Student: The target is a secreted protein, or possibly one domain of it: MVTDQPVAVLPPAADGGRRVRIGGRYVGIAYGLLDVAAFVQEAGLQDWDEMDVVQSSLIDWQGGGPEAWGT

The starting antibody Fv, numbered sequentially along each chain, is: VH: QVQLVQSGAEVRKPGASVTVSCKTSGYTFTDYEIVWVRQAPGQGLEWMGVIDLDIGVTYFAQKFKGRVTLTRDTSTSTVFMELSSLRSDDTAIYYCARLPAGIRLFRGGNVEDFWGQGTLVTVSS VL: DIVMTQSPLSLPVTPGEAASISCRSSQSLLSLLGVTFLDWYLQKPGQSPQLLIYLVSNRATGVPHRFSGSGSGTEFTLKISRVEAEDVGVYYCMQDLKSPTFGQGTKVEIK

The two are predicted to dock like this:
């Protein structure tokens, strides 16, 4: 991660999900926007939904935007 | 049960390359990343880079960009660190590590790190 | 790069006494998510490093309660309430808000 954005969503993997990093830490695998929202809320932000995930400048989408899920 | 076992010590001349391997066991290889850290004799720790072991995404400290290559072999659960264009000040112990991951980091839960035993690389003329 | 500065660099202690190590970063380690990315590592003599404290104040598994971390922004402290002989080694703070960097290390030894 060479970004100042605190959340990174890695490119889709063969298992159909996207690895998520918060800061320098892997936090888990997301299979959709709601999973990303859940990770962000566990890390301290409140009341996030799918629209917040899509629109937020805090998230660096790598190798595919918020619409790219699965293979 | 988690183990990271590194390859043995290496001696090289300036300008050469070296590869250090880090074989992992006791966990699902692709679930974690591997970080590389080095320590020159009598000196502190220096972070070098990290590799994601599922899709192979890498990141390197600026000092090492262009000289360090990280690769993995999923079939043998092994990570490789190659350092090229060696200089005498690259003499150091090189460590691989599996640092804590998962959302429980942010809940203050129990976490563990695992380190290889270190590999001494000596660069001398 | 974020520069991490530790003090003192050498800390001789008597067993049973408290010890305190400071770490200062060249910029705030507080992320936009409200999480502060500061860890502490211990490297005992002849050993690989080991995680001691993560995210400022959380002890890694198996770390005795005599170790505590605190701080915010750019200033952080690791405390050992009663130093034991097994606590000797070099202590490093590390940030991974951005490209990770370590402090210079603080060598704790029994006097």
């Amino acid at each position: 991660m060479v970004t100042d954005q605190p959340v990174a969503v890695l490119p889709p993997a063969a298992d159909g999900g996207r690895r998520v990093r918060i800061g320098g830490r892997y936090v888990g695998i997301a299979y959709g926007l709601l999973d990303v929202a859940a990770f962000v809320q566990e890390a301290g932000l409140q009341d996030w939904d799918e629209m917040d995930v899509v629109q937020s400048s805090l998230i660096d989408w790598q190798g595919g935007g918020p619409e790219a899920w699965g293979t | 049960q988690v183990q990271l076992v590194q390859s043995g010590a290496e001696v090289r001349k300036p300008g050469a390359s070296v590869t250090v391997s880090c074989k992992t066991s006791g966990y699902t290889f692709t679930d974690y990343e591997i970080v590389w850290v080095r320590q020159a004799p009598g000196q502190g720790l220096e972070w070098m880079g990290v590799i994601d072991l599922d899709i192979g995404v890498t990141y390197f400290a600026q000092k090492f960009k262009g000289r360090v290559t990280l690769t993995r072999d999923t079939s043998t659960s092994t990570v490789f660190m190659e350092l090229s264009s060696l200089r005498s000040d690259d003499t150091a112990i090189y460590y691989c590590a599996r640092l804590p991951a998962g959302i429980r980091l942010f809940r203050g839960g129990n976490v563990e790190d695992f380190w290889g035993q270190g590999t001494l690389v000596t660069v001398s003329s | 790069d974020i520069v991490m500065t530790q003090s003192p660099l050498s800390l001789p202690v008597t067993p049973g006494e408290a010890a305190s190590i400071s770490c200062r970063s060249s910029q705030s380690l507080l992320s936009l998510l409200g999480v502060t990315f500061l860890d502490w590592y211990l490297q005992k003599p002849g050993q690989s490093p080991q995680l001691l404290i993560y995210l400022v104040s959380n002890r890694a598994t198996g770390v005795p309660h005599r170790f505590s971390g605190s701080g915010s922004g750019t200033e952080f402290t690791l405390k050992i309430s009663r130093v034991e002989a097994e606590d000797v080694g070099v202590y490093y703070c590390m940030q991974d808000l951005k490209s990770p960097t370590f402090g210079q290390g603080t060598k704790v030894e029994i006097k």

Tutor: Every structure and outcome here comes from computational prediction, and none from experiment.

Student: What happens with VH G102->S / VH R107->L / VL L55->V?

Tutor: VH G102 forms a backbone hydrogen bond with target Y26, VH R107 makes a salt bridge with target E42, and VL L55 grazes target R25. The variant ranks lower, so the starting design remains the current lead. The model finds no convincing bound arrangement, and any of the three edits could be responsible.

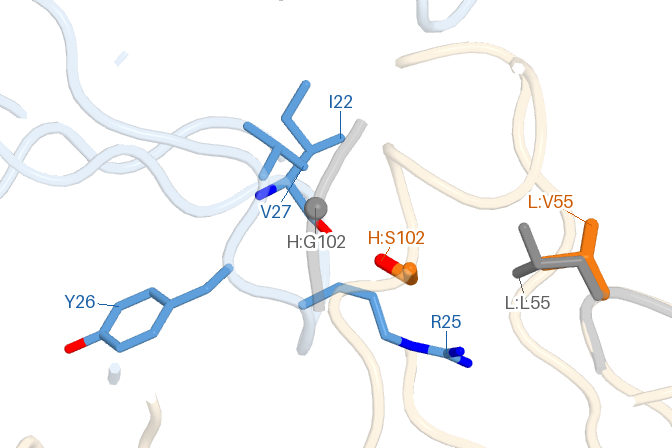
VH G102->S / VL L55->V laid onto the earlier pose near target I22, R25, Y26 and V27, with old side chains gray, new ones orange and target residues blue. The close-ups each come from a single predicted structure, whose polar contacts are dashed; some don't hold up in repeat predictions, and the text doesn't count them.

Student: How about VH D54->Q / VH I103->F?

Tutor: VH D54, in CDR-H2, pairs with the charge of target R19. VH I103, in CDR-H3, lies against target V27, F39 and E42 and bonds to the V27 backbone. Computed binding is about level, and neither edit is kept. VH Q54 touches target A13 and R19 without a salt bridge, while VH F103 contacts target I22, V27, E42 and A43. New packing may offset the lost polar bonds.

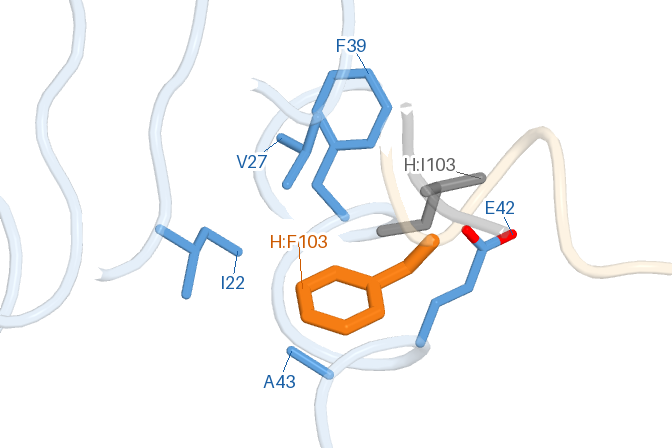
VH I103->F with target I22, V27, F39, E42 and A43.

Student: And VH G102->S / VL L55->I?

Tutor: These positions supply the backbone bond to target Y26 and the faint touch on target R25. The pair comes out behind in the prediction and is dropped, with no reliable pose to inspect. Serine may crowd a close backbone approach, but the VL edit could also be the cause.

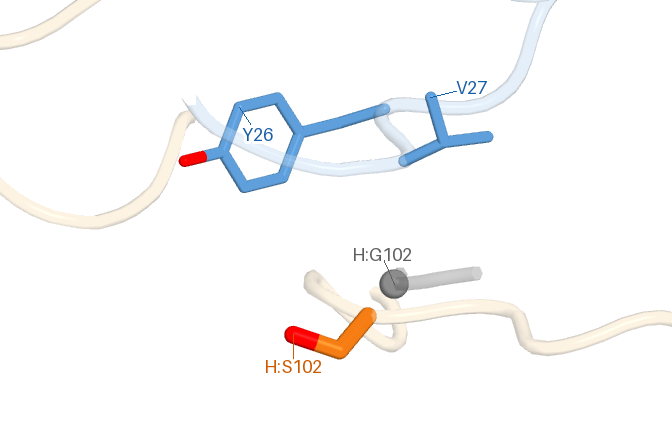
VH G102->S beside target Y26 and V27.

Student: What does VL L55->A do alone?

Tutor: This CDR-L2 leucine only brushes target R25. With alanine, the design is less likely to bind, by the model, and the leucine stays. No dependable pose emerges. So faint a contact hardly explains that; perhaps leucine helps support the neighboring loops.

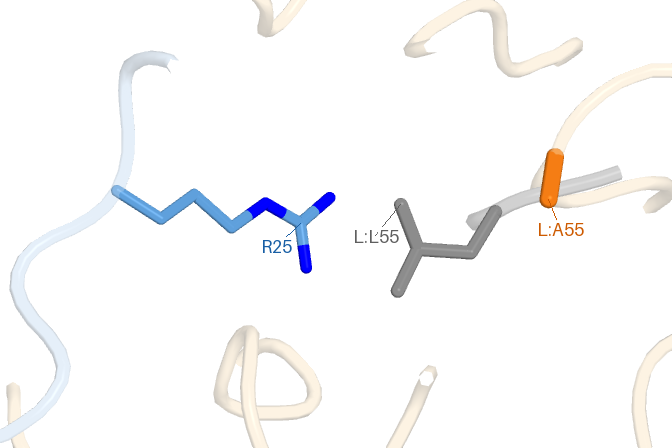
VL L55->A near target R25.

Student: What about its neighbor, with VL Y54->H?

Tutor: VL Y54 is a framework residue at the fringe of target R25. The edit is predicted to be damaging and is not kept. Again the complex is too uncertain to read, though the larger ring may have a structural role.

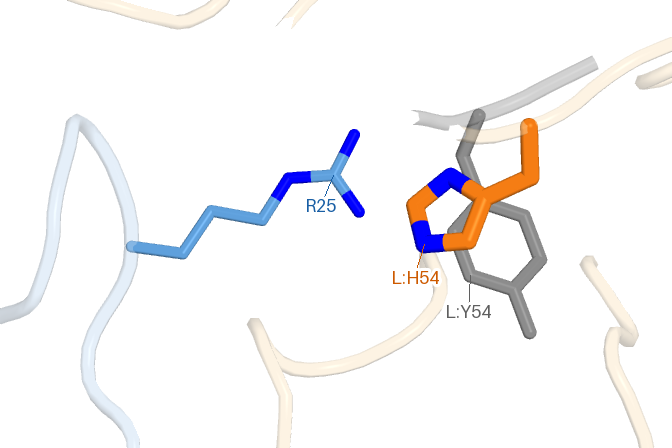
VL Y54->H near target R25.

Student: How does VL L32->E / VL V35->S fare?

Tutor: Both lie in CDR-L1, where L32 rests on target L58 and V35 just reaches target A43. Computed binding goes up, and this becomes the current lead. VL E32 contacts target P6 as well as L58, VL S35 hydrogen-bonds to the backbone of target A43, and VL L33 also settles against A43. A small hydroxyl plausibly suits the exposed backbone at this helix end, although the two edits share the credit.

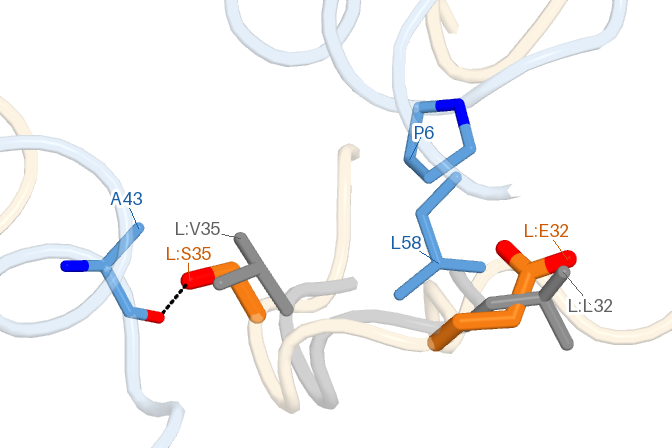
VL L32->E / VL V35->S with target P6, A43 and L58.

Student: What comes of VH D52->E / VH D54->Q / VH I103->F?

Tutor: In the current lead, both aspartates form salt bridges with target R19, and VH D52 also touches target L10. VH I103 contacts target F39 and E42 and bonds to the V27 backbone. This variant ranks higher, and all three edits carry forward. VH E52 keeps its bridge and L10 contact while adding packing on R19. VH Q54 touches target A13 and R19, and VH F103 covers target I22, V27, E42 and A43.

The longer glutamate may hold R19 well enough for position 54 to be neutral. It is tempting to credit it, since the other two edits were level earlier, but the light chain has also changed since then.

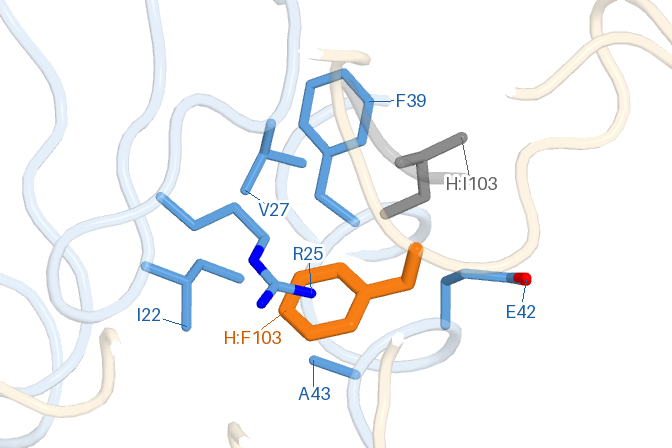
VH I103->F among target I22, R25, V27, F39, E42 and A43.

Student: What is the effect of VH D31->N?

Tutor: This CDR-H1 aspartate touches target I29, has a hydrogen bond to target Y26 involving backbone, and sits close to target D15. The edit is predicted to be advantageous and joins the current lead. Asparagine keeps both contacts with nearly the same shape and no charge, so the likely gain is relief from repulsion by D15.

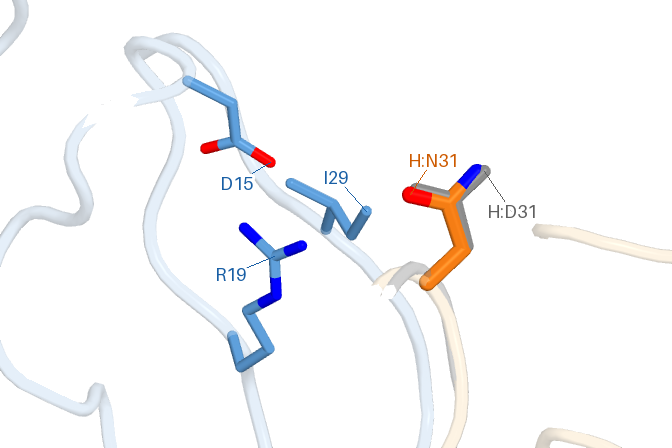
VH D31->N with target D15, R19 and I29.

Student: Where does VH Y59->K / VH R104->F / VL L33->W land?

Tutor: VH Y59 rests on target M1 and R21, and VH R104 has a hydrogen bond to target E42 involving backbone. VL L33 nestles among target P6, V7, I22, V40, A43 and L45. Computed binding goes down sharply, and the variant is discarded. Neither VH K59 nor VH F104 holds a lasting contact. VL W33 retains most of leucine's partners, but VL E32 leaves target P6. Lysine may be unwelcome beside R21, or tryptophan too bulky; the causes cannot be separated.

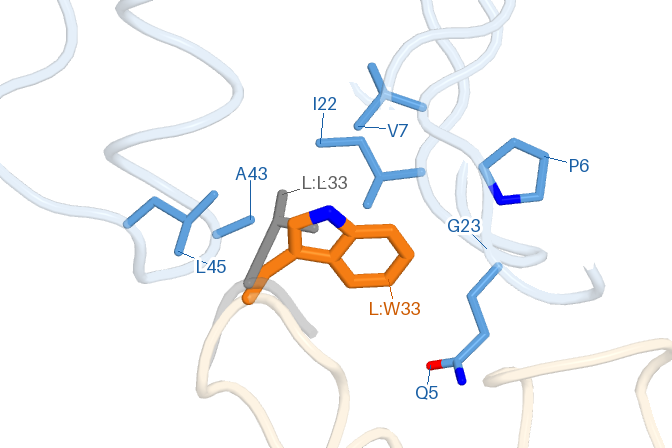
VL L33->W among target Q5, P6, V7, I22, G23, A43 and L45.

Student: What if the only edit is VH I55->V?

Tutor: VH I55 lies against P11 and A13 in a target loop. The ranking is essentially unchanged, and the current lead keeps isoleucine. The shorter valine touches only A13, suggesting that the P11 contact adds little.

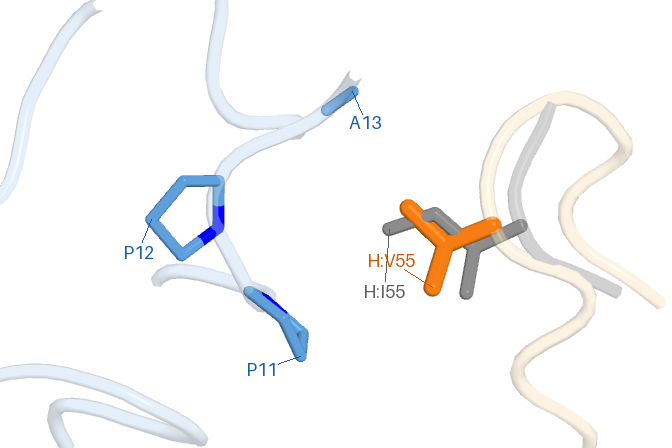
VH I55->V beside target P11, P12 and A13.

Student: And VH L105->E / VH F106->Y / VH R107->S?

Tutor: In the current lead, VH L105 and F106 have no persistent target contact, and VH R107 only skims target E42. The set is predicted to be tolerated, with no clear gain, and is not adopted. VH Y106 hydrogen-bonds to target R25, VH E105 stays free, and VH S107 still skims E42. This stretch of CDR-H3 seems permissive, probably because it is loosely engaged.

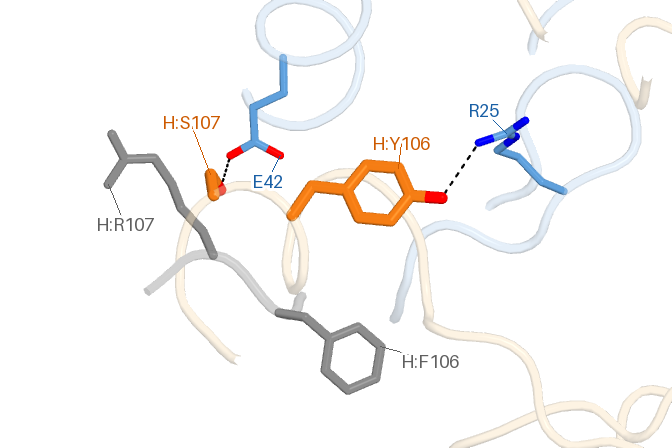
VH F106->Y / VH R107->S near target R25 and E42, with the old binder laid onto the new pose.

Student: How does the model treat VH N31->R / VL G34->P / VL L55->T?

Tutor: VH N31 engages target Y26 and I29, VL G34 is marginally in touch with target A43, and VL L55 now leans on target R25. The variant comes out behind in the prediction and is set aside. VH R31 keeps the same contacts, with no salt bridge to target D15, and VL T55 scarcely reaches R25. VL P34 meets target G44 and L45, while VL E32 loses target P6 and VL L33 loses target V7 and A43. Proline may distort CDR-L1, though it is not tested alone.

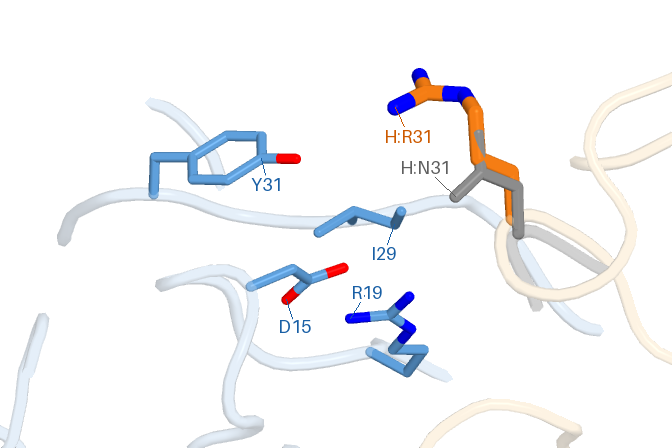
VH N31->R with target D15, R19, I29 and Y31.

Student: What about VH G102->R by itself?

Tutor: The glycine pairs backbone to backbone with target Y26. With arginine, the design is far less likely to bind, by the model, so glycine remains. The hydrogen bond disappears, and VH R102 presses against target R25, positive beside positive. Both bulk and repulsion probably hinder the approach to this strand.

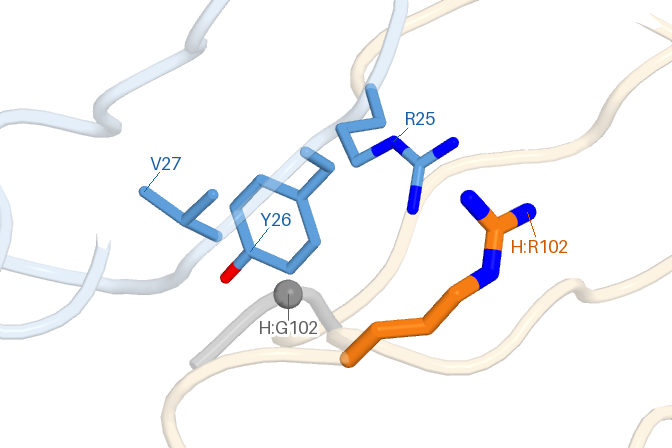
VH G102->R with target R25, Y26 and V27.

Student: And VH I55->L / VH Y59->I / VH G102->I?

Tutor: VH I55 touches target P11 and A13, VH Y59 touches target M1 and R21, and VH G102 bonds to target Y26. The combination ranks lower and is not kept. VH L55 retains only P11, and VH I59 only R21. VH I102 meets target R25 but lacks the backbone bond. Other edits cloud the picture, yet this fits the idea that even an uncharged side chain at 102 obstructs backbone pairing.

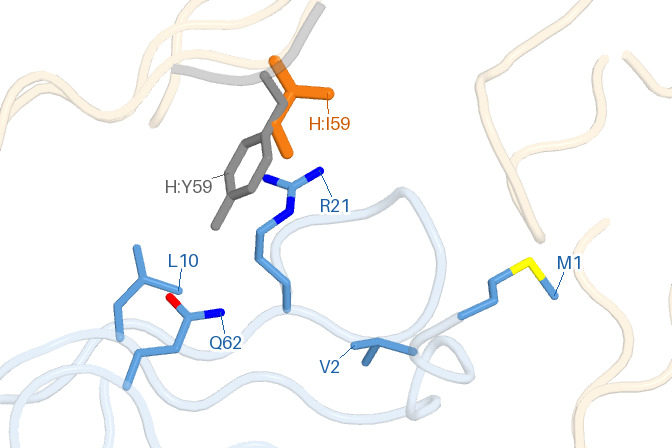
VH Y59->I near target M1, V2, L10, R21 and Q62.

Student: What does VH V50->A bring?

Tutor: VH V50, in CDR-H2, makes only glancing contact with target R21. The variant comes out ahead in the prediction and becomes the current lead. Alanine is just as marginal there, while VH F106 gains target Q41 and VL L55 loses its packing on target R25. The local contacts do not explain the gain; a smaller residue may let the loops settle differently.

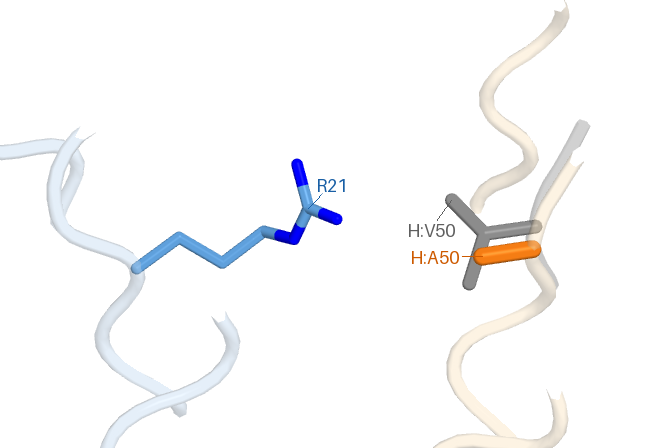
VH V50->A near target R21.

Student: What happens with VH I55->V on this background?

Tutor: The isoleucine still contacts target P11 and A13. Computed binding holds about steady, and the edit is left out. Valine again keeps only A13, so either small branched side chain seems adequate.

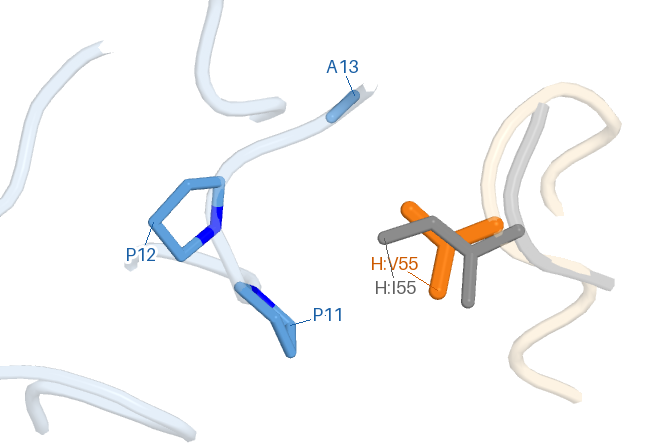
VH I55->V with target P11, P12 and A13.

Student: Which design is best overall?

Tutor: The one carrying VH D31->N / VH V50->A / VH D52->E / VH D54->Q / VH I103->F / VL L32->E / VL V35->S. It ranks far higher than the start and has a confidently predicted interface: VH: QVQLVQSGAEVRKPGASVTVSCKTSGYTFTNYEIVWVRQAPGQGLEWMGAIELQIGVTYFAQKFKGRVTLTRDTSTSTVFMELSSLRSDDTAIYYCARLPAGFRLFRGGNVEDFWGQGTLVTVSS VL: DIVMTQSPLSLPVTPGEAASISCRSSQSLLSELGSTFLDWYLQKPGQSPQLLIYLVSNRATGVPHRFSGSGSGTEFTLKISRVEAEDVGVYYCMQDLKSPTFGQGTKVEIK

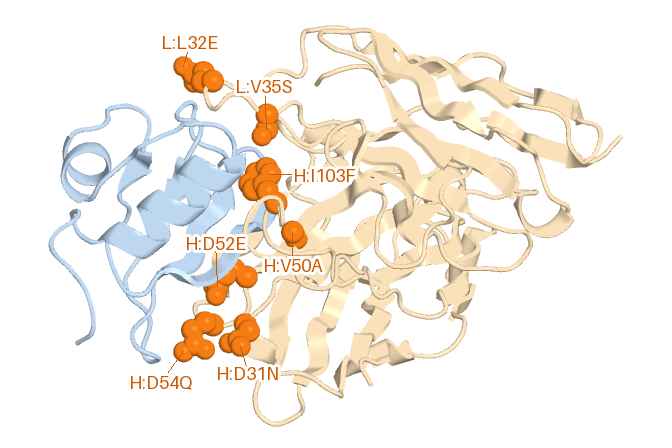
The whole final complex, target pale blue and binder pale orange, with side chains that differ from the start as orange spheres.

Student: So what does this target want from a binder?

Tutor: The predictions favor acidic partners for its three arginines: VH E52 for target R19, VH E33 for R21, and VL D39 and D96 for R25. Apart from position 52, that rests on modelled contacts rather than edits. Glycine at VH 102 lets the backbone pair with target Y26 and V27.

Hydrophobic side chains cover the patch around target I22 and A43, with VH F103 reaching V27 and VL L33 reaching V7 and L45. The preferred design also has serine at VL 35 bonding to the target A43 backbone, neutral asparagine at VH 31 near target D15, and a small alanine at VH 50. VH 55 accepts isoleucine or valine, and VH 105 to 107 leave room for variation.

The predictions argue against a side chain at VH 102, especially a positive one, a negative charge facing target D15, and smaller replacements for VL Y54 or L55 despite their modest contacts. Lysine at VH 59, phenylalanine at VH 104, tryptophan at VL 33 and proline at VL 34 also warrant caution, though each appears only alongside other edits.